Student: The target is a SlyX family protein from Betaproteobacteria, with the sequence MESRLTELEVKLNLAEDAIDALNHTLFRQQQQIDLLQAQMRELYRQSQTTDSTDAAEALNQPADPRAEIPPHY

The starting binder is SAILALIILRLAGIILDTIEPLLEIRLKRLKVAYEEGDEEAEEEIRGTERSLRGVQRASRATERAYDAIEAAAN

Predicted complex (target, then binder):
Amino acid sequence: MESRLTELEVKLNLAEDAIDALNHTLFRQQQQIDLLQAQMRELYRQSQTTDSTDAAEALNQPADPRAEIPPHY
Amino acid sequence: SAILALIILRLAGIILDTIEPLLEIRLKRLKVAYEEGDEEAEEEIRGTERSLRGVQRASRATERAYDAIEAAAN
């Protein structure tokens, strides 16, 4: 009886420690996922800003040819 | 781009940081089984320890790369 109770106590402690470790990990990983999502929104914004800004400038007015003349040819 | 590289490294970090505690839990359970007389657990302990060391090295390298790229971009 005492030996089996000791065995069960060890297994219970292992399970409790595992649950605690996983809960701590889930908390940390939720924070990292939130940061990842913010970075993905920033990537999307950069992609749209680059495309939209270039298109808007082309439609509004050509840049001064002197200032933007590529190297010779 | 810098932001794309940071995203990839953060994702890798998330994956590694999820795997690491699972390996630690497995290792603890294997060590108890070995102490209880399961001699076959010894090989699994060695394999799990190798995997854990590999994940920890990869995690540190991922963090260093992330920090270096972030610092260069700011």

All structures and binding effects here are computed, not measured.

Does the binder variant with p.Leu4Ile and p.Ile7Val outperform the starting design?

Tutor: No, it is predicted to underperform badly. Binder position 4 gains closer contact with target Leu43. However, binder Ile7 lies against target Leu36, Gln39, Met40 and Leu43, and the shorter valine loses both leucines. That thinner hydrophobic packing may be the cost, though either change could contribute.

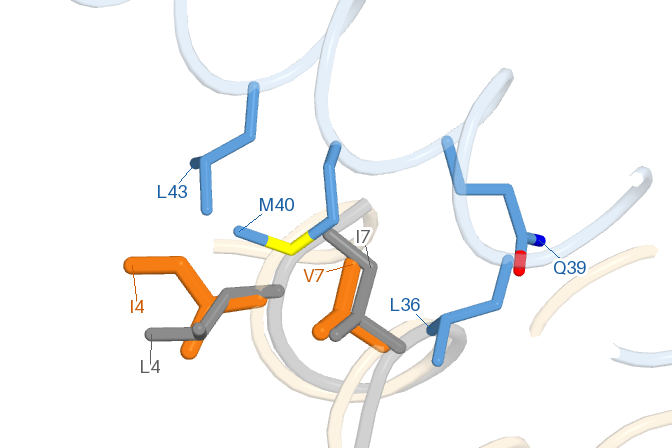
The changes p.Leu4Ile and p.Ile7Val beside target Leu36, Gln39, Met40 and Leu43, with old side chains gray, new ones orange and target residues blue. Here and below, any dashes link polar atoms that lie close in one sampled model; some don't hold up in repeat predictions, and the text doesn't count them.

Student: Would p.Ile7Thr with p.Ile14Arg be a gain or a loss?

Tutor: A large predicted loss, with no reliable binding arrangement. Binder Ile14 normally rests against target Gln32, Ile33 and Leu36. Both changes put polar groups where hydrocarbon meets the target, which plausibly disrupts the fit.

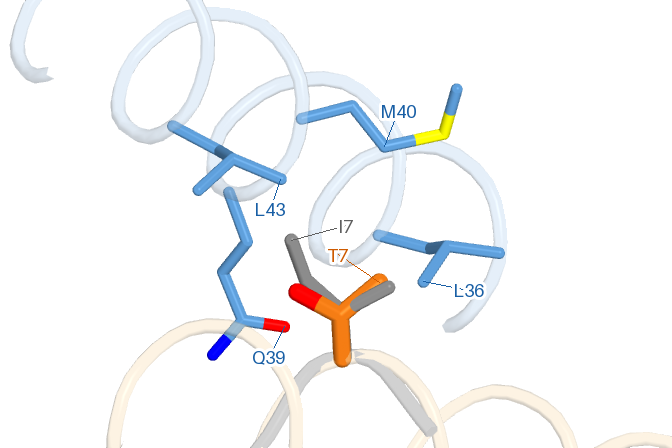
The p.Ile7Thr change, overlaid on the baseline pose, near target Leu36, Gln39, Met40 and Leu43.

Student: If we make p.Ile3His and p.Ile25Met, do we lose affinity?

Tutor: Yes, predicted affinity falls sharply, and the binder's placement becomes uncertain. Binder Ile3 contacts target Gln39, Glu42 and Leu43, while binder Ile25, far along the same helix, meets target Ala18 and Leu22. A polar ring or a flexible chain may fit these patches poorly, but this trial cannot separate them.

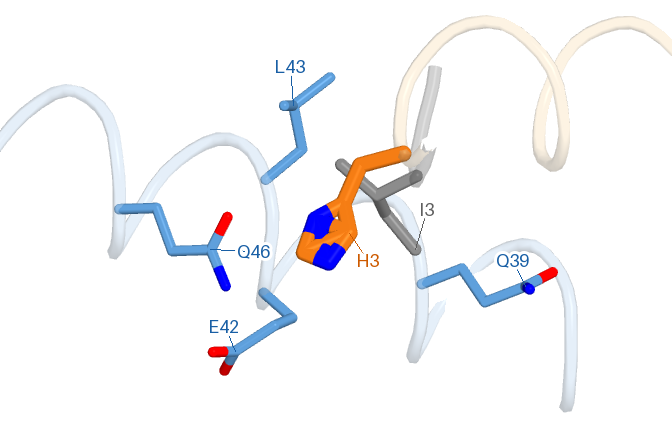
The p.Ile3His change near target Gln39, Glu42, Leu43 and Gln46.

Student: Tell me whether p.Ile3Trp with p.Ile14Val affects binding.

Tutor: It seems to: modelled binding weakens greatly, leaving no dependable pose. Tryptophan may crowd the area around target Leu43, and valine offers less surface to target Ile33 and Leu36. Both are hydrophobic, so shape probably matters too.

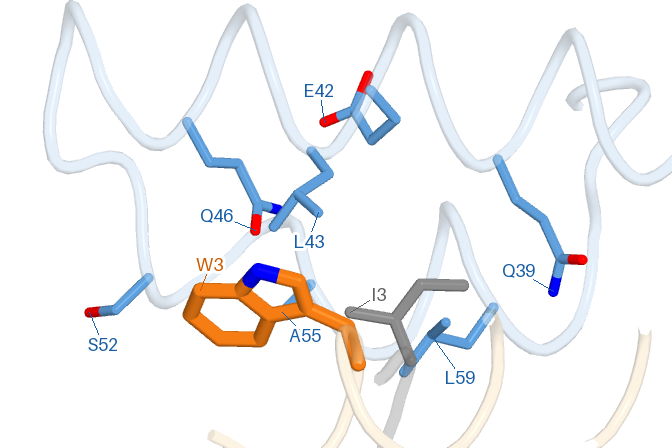
The p.Ile3Trp change with target residues including Gln39, Glu42, Leu43 and Gln46.

Student: Predict the consequence of p.Leu11Arg with p.Ile25Val for target engagement.

Tutor: Probably much weaker engagement, with no trustworthy complex to inspect. Binder Leu11 only grazes target Leu36, but arginine would bring a charge near that nonpolar side chain. Valine at binder position 25 also has less reach toward target Ala18 and Leu22. Either could be responsible.

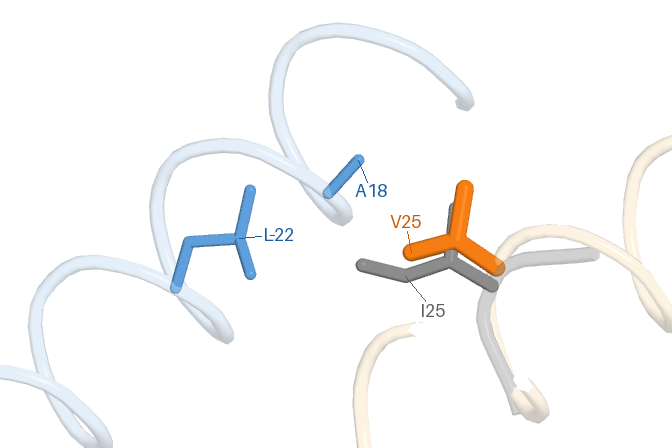
The p.Ile25Val change, overlaid on the baseline pose, beside target Ala18 and Leu22.

Student: Choose one label for p.Arg10Tyr: beneficial, detrimental or neutral.

Tutor: Strongly detrimental in the prediction, which no longer places the binder with confidence. Binder Arg10 hydrogen-bonds to target Gln32 and Gln39 while lying along target Leu35 and Leu36. Its flexible carbon chain and polar tip suit that mixed surface, and a rigid ring probably cannot do both jobs.

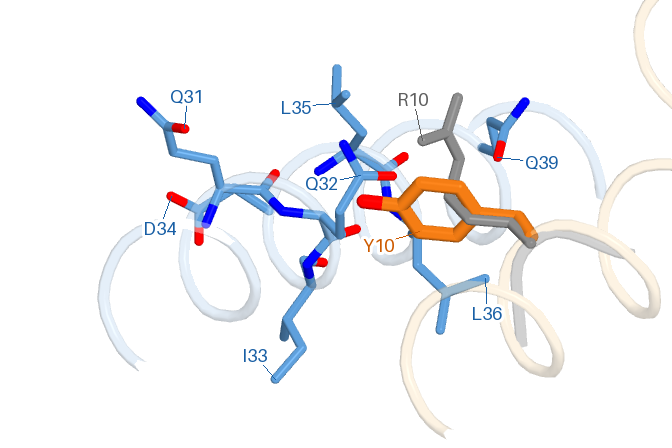
The p.Arg10Tyr change, overlaid on the baseline pose, near target Gln32, Leu35, Leu36 and Gln39.

Student: Does p.Ile14Arg alone outperform the baseline?

Tutor: No, it is predicted to do far worse, again without a clear pose. This change alone is therefore enough for a large loss. The nonpolar patch at target Ile33 and Leu36 presumably accommodates a long, charged side chain poorly.

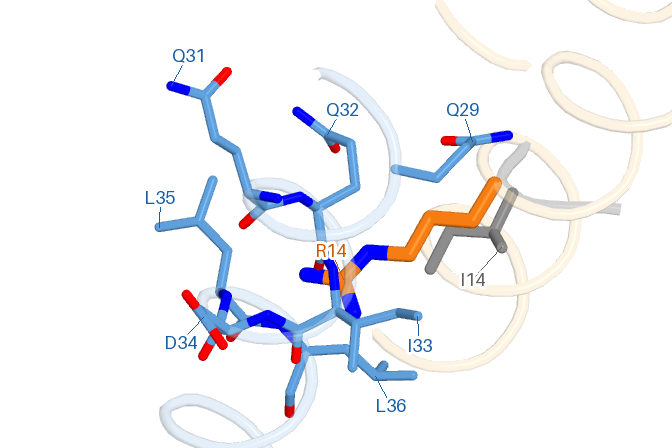
The p.Ile14Arg change, overlaid on the baseline pose, near target Gln29, Gln32, Ile33 and Leu36.

Student: Would p.Ile7Met be a gain or a loss?

Tutor: A predicted loss. Methionine reaches the same target residues as isoleucine, Leu36, Gln39, Met40 and Leu43, so the contacts do not explain it. Perhaps the branched isoleucine fits more snugly, or loses less freedom of motion on binding.

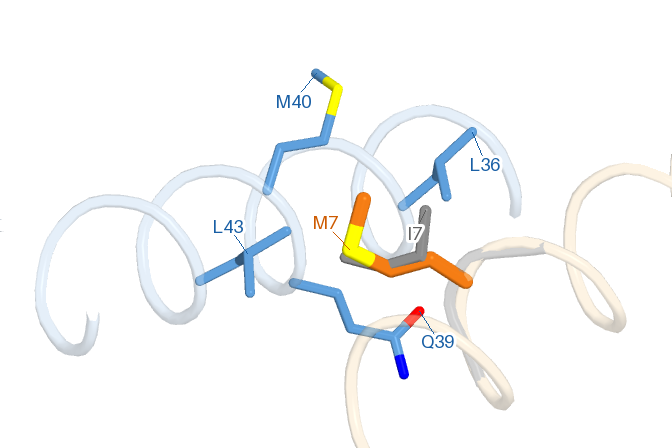
The p.Ile7Met change among target Leu36, Gln39, Met40 and Leu43.

Student: If we make p.Pro21Thr, do we lose affinity?

Tutor: No, we are predicted to gain it, and this becomes the baseline. Binder Pro21 touches only target Thr25. Threonine keeps that contact, adds a hydrogen bond to it, and reaches target Ala21 and Leu22. Having both a hydroxyl and a methyl group probably suits this partly polar patch. Nearby, binder Ile25 gains target Ala21, while binder Ile14 trades target Ile33 for Gln29.

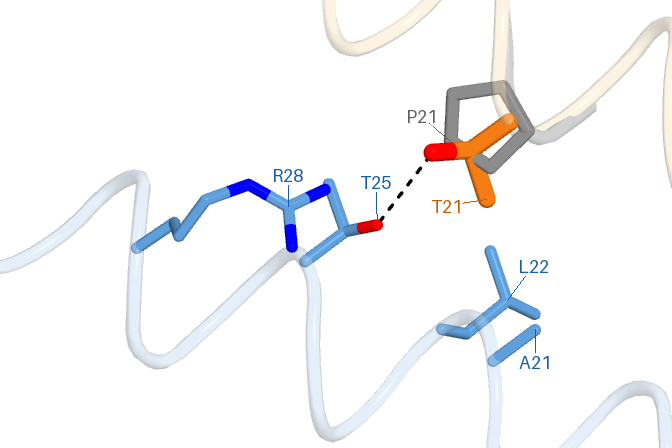
The p.Pro21Thr change beside target Ala21, Leu22, Thr25 and Arg28.

Student: Tell me whether p.Tyr66His affects binding.

Tutor: It doesn't appear to in the prediction, so the baseline stays. From the binder's second helix, Tyr66 hydrogen-bonds to target Gln39. Histidine keeps that bond, which may be why the smaller ring serves about as well.

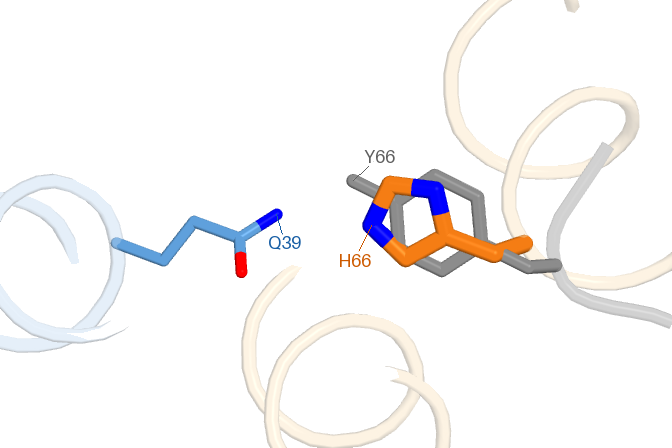
The p.Tyr66His change beside target Gln39.

Student: Predict the consequence of p.Asp17Thr for engagement.

Tutor: Probably no change, and we keep the baseline. Binder Asp17 forms a salt bridge with target Arg28, whereas threonine rests against target Gln29. The charge pair seems replaceable, perhaps because the new contact compensates.

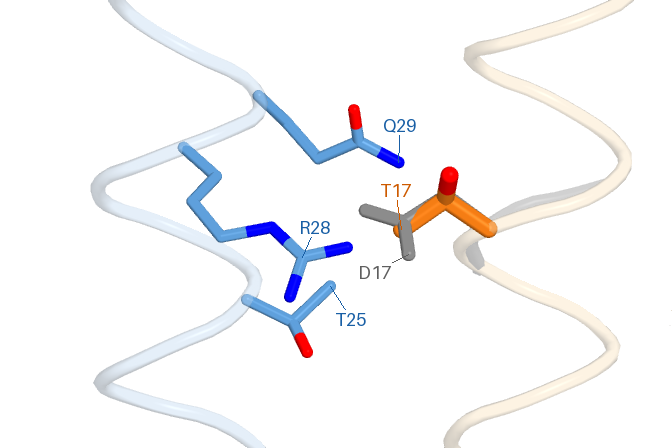
The p.Asp17Thr change near target Thr25, Arg28 and Gln29.

Student: Is p.Ile14Val with p.Val32Met beneficial, detrimental or neutral?

Tutor: Detrimental, as computed. Binder position 14 still meets target Gln29 and Gln32, and binder Met32 keeps valine's contact with target Leu14 while adding target Val10. The contacts leave the decline unexplained, and touching more residues evidently guarantees nothing.

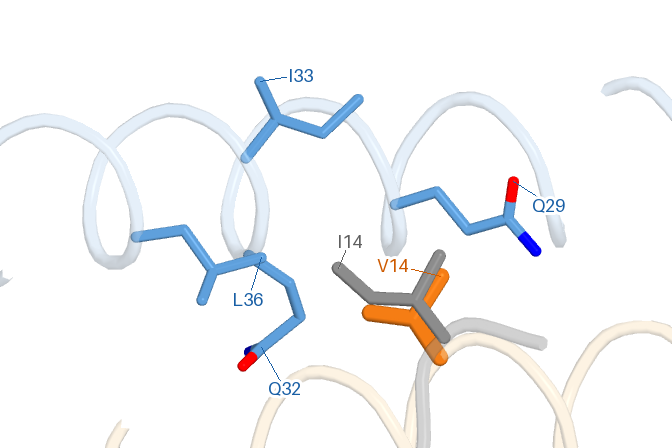
The p.Ile14Val change near target Gln29, Gln32, Ile33 and Leu36.

Student: Does p.Ser1Ala with p.Ile25Tyr outperform the baseline?

Tutor: No, it is predicted to fall far short, with no credible pose. Binder Ser1 merely brushes target Leu43, whereas binder Ile25 nestles against target Ala18, Ala21 and Leu22. Small alanines let the helices approach closely, so a bulky tyrosine is the likelier culprit, though it is not tested alone.

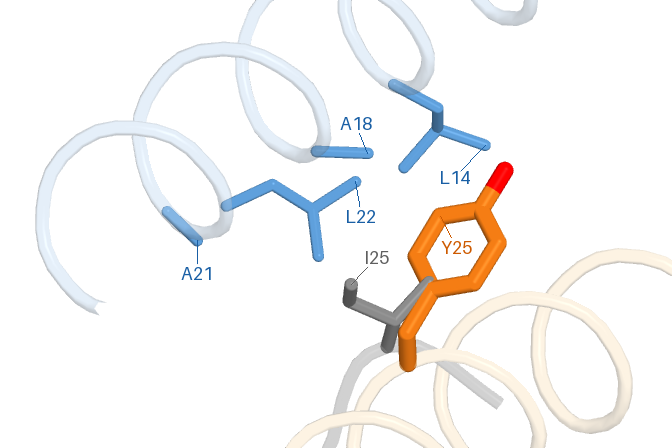
The p.Ile25Tyr change near target Leu14, Ala18, Ala21 and Leu22.

Student: Would p.Leu6Ser with p.Tyr66Val be a gain or a loss?

Tutor: A large predicted loss. Valine's side chain cannot hydrogen-bond, and binder position 66 loses its hold on target Gln39. Yet binder Ser6 and Glu70 both gain bonds to that glutamine, so hydrogen bonding alone does not explain the result. Removing two large side chains may loosen the binder's own packing.

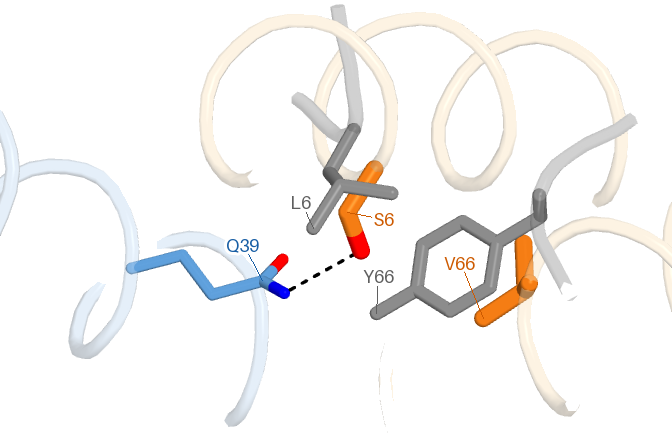
The changes p.Leu6Ser and p.Tyr66Val around target Gln39.

Student: If we make p.Ile7Tyr and p.Tyr66Asn, do we lose affinity?

Tutor: Yes, predicted affinity falls steeply, and the docking becomes unreliable. Tyrosine may be too large for the site between target Leu36 and Leu43, and asparagine may be too short to reach target Gln39. Their effects cannot be told apart.

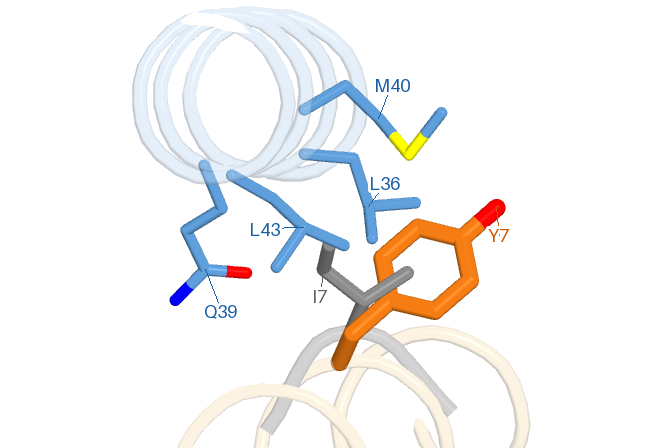
The p.Ile7Tyr change among target Leu36, Gln39, Met40 and Leu43.

Student: Tell me whether p.Asp17Leu with p.Thr18Leu affects binding.

Tutor: It seems to: modelled binding improves, and both changes join the baseline. Binder Leu17 gives up the salt bridge and lies against target Thr25, Arg28 and Gln29. Binder Leu18 only skims target Gln29, to which threonine makes a hydrogen bond. Covering the carbon-rich parts of these polar residues may outweigh the lost bonds, and leucine also favors helices. The credit belongs to the pair.

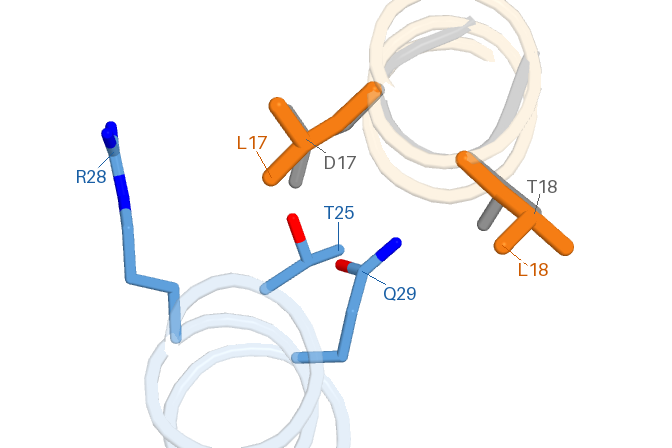
The changes p.Asp17Leu and p.Thr18Leu, with the old binder overlaid on the new pose, near target Thr25, Arg28 and Gln29.

Student: Predict the consequence of p.Ile3Gln with p.Ile7Val for engagement.

Tutor: Probably weaker engagement. Binder Gln3 keeps contact with target Glu42, Leu43 and Gln46 and hydrogen-bonds to the backbone of target Gln39. Binder Val7 again loses target Leu36 and Leu43. Although binder Ile14 picks up target Ile33 and Leu36, the repeated gap at position 7 is a plausible, unproven cause.

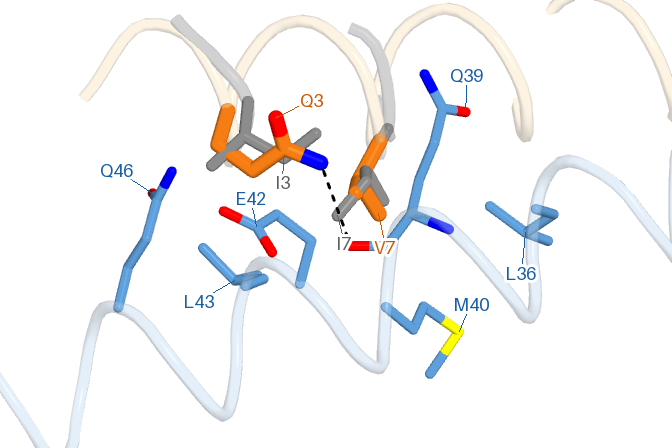
The changes p.Ile3Gln and p.Ile7Val near target Leu36, Gln39, Met40, Glu42, Leu43 and Gln46.

Student: Choose one label for p.Ile15Pro with p.Arg29Glu.

Tutor: Beneficial in the prediction, so both are carried forward. Binder Pro15 makes a glancing new contact with target Gln29, and binder Glu29 loses arginine's faint one with target Leu14. Elsewhere, binder Ile14 regains target Ile33, while binder Leu17 loses target Thr25 and binder Arg10 packs less against target Gln39. These shifts do not clearly explain the gain. Proline often bends a helix and might adjust the fit, but that is conjecture.

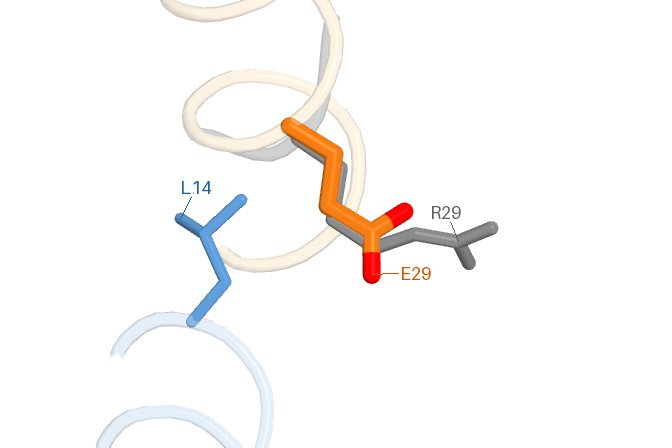
The p.Arg29Glu change near target Leu14.

Student: Does p.Ile3Leu with p.Leu17Glu outperform the baseline?

Tutor: No, it is predicted to underperform. Binder Leu3 keeps isoleucine's partners, target Gln39, Glu42 and Leu43. Binder Glu17 restores a salt bridge to target Arg28 and touches target Thr25 but leaves target Gln29, and binder Ile14 loses target Ile33. The charge pair may not repay the lost packing, though the shape change at position 3 could also matter.

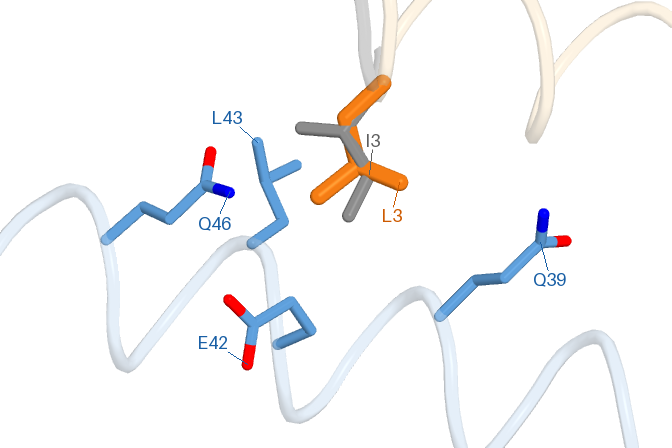
The p.Ile3Leu change near target Gln39, Glu42, Leu43 and Gln46.

Student: Which design is best overall?

Tutor: The one carrying p.Ile15Pro, p.Asp17Leu, p.Thr18Leu, p.Pro21Thr and p.Arg29Glu. It is predicted to bind far better than the start, with a confidently modelled interface.

Its sequence is SAILALIILRLAGIPLLLIETLLEIRLKELKVAYEEGDEEAEEEIRGTERSLRGVQRASRATERAYDAIEAAAN

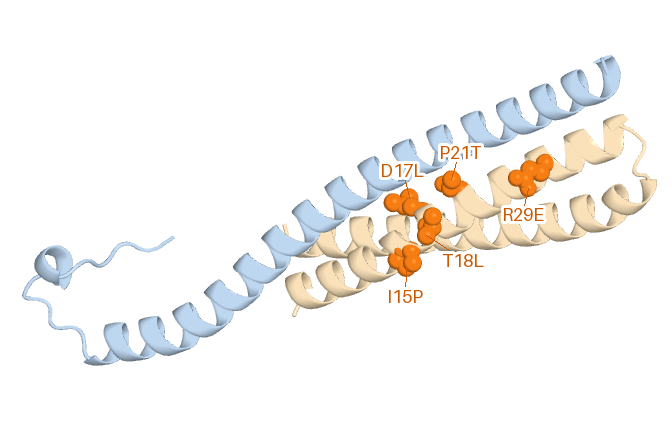
The final complex, with the target pale blue, the binder pale orange and the side chains that differ from the start as orange spheres.

Student: What does this target want from a binder?

Tutor: The predictions favor a helix that lays medium-sized hydrophobic side chains along the target's helical face. Binder Ile3 and Ile7 cover the area around target Leu36, Met40 and Leu43, binder Ile14 meets target Ile33, binder Ile25 fits against target Ala18, Ala21 and Leu22, and binder Val32 touches target Leu14.

Polar groups are favored at particular spots: binder Arg10 between target Gln32 and Gln39, binder Thr21 against target Thr25, and tyrosine or histidine at binder position 66 for target Gln39. Binder Lys28 also keeps a salt bridge with target Asp17. Near target Arg28 and Gln29, paired leucines at binder positions 17 and 18 fare better than the original polar residues.

The predictions discourage arginine at binder position 14, tyrosine at 10 and even methionine at 7. Variants that shrink those isoleucines or replace them with rings also fare poorly, although that evidence comes from combined changes.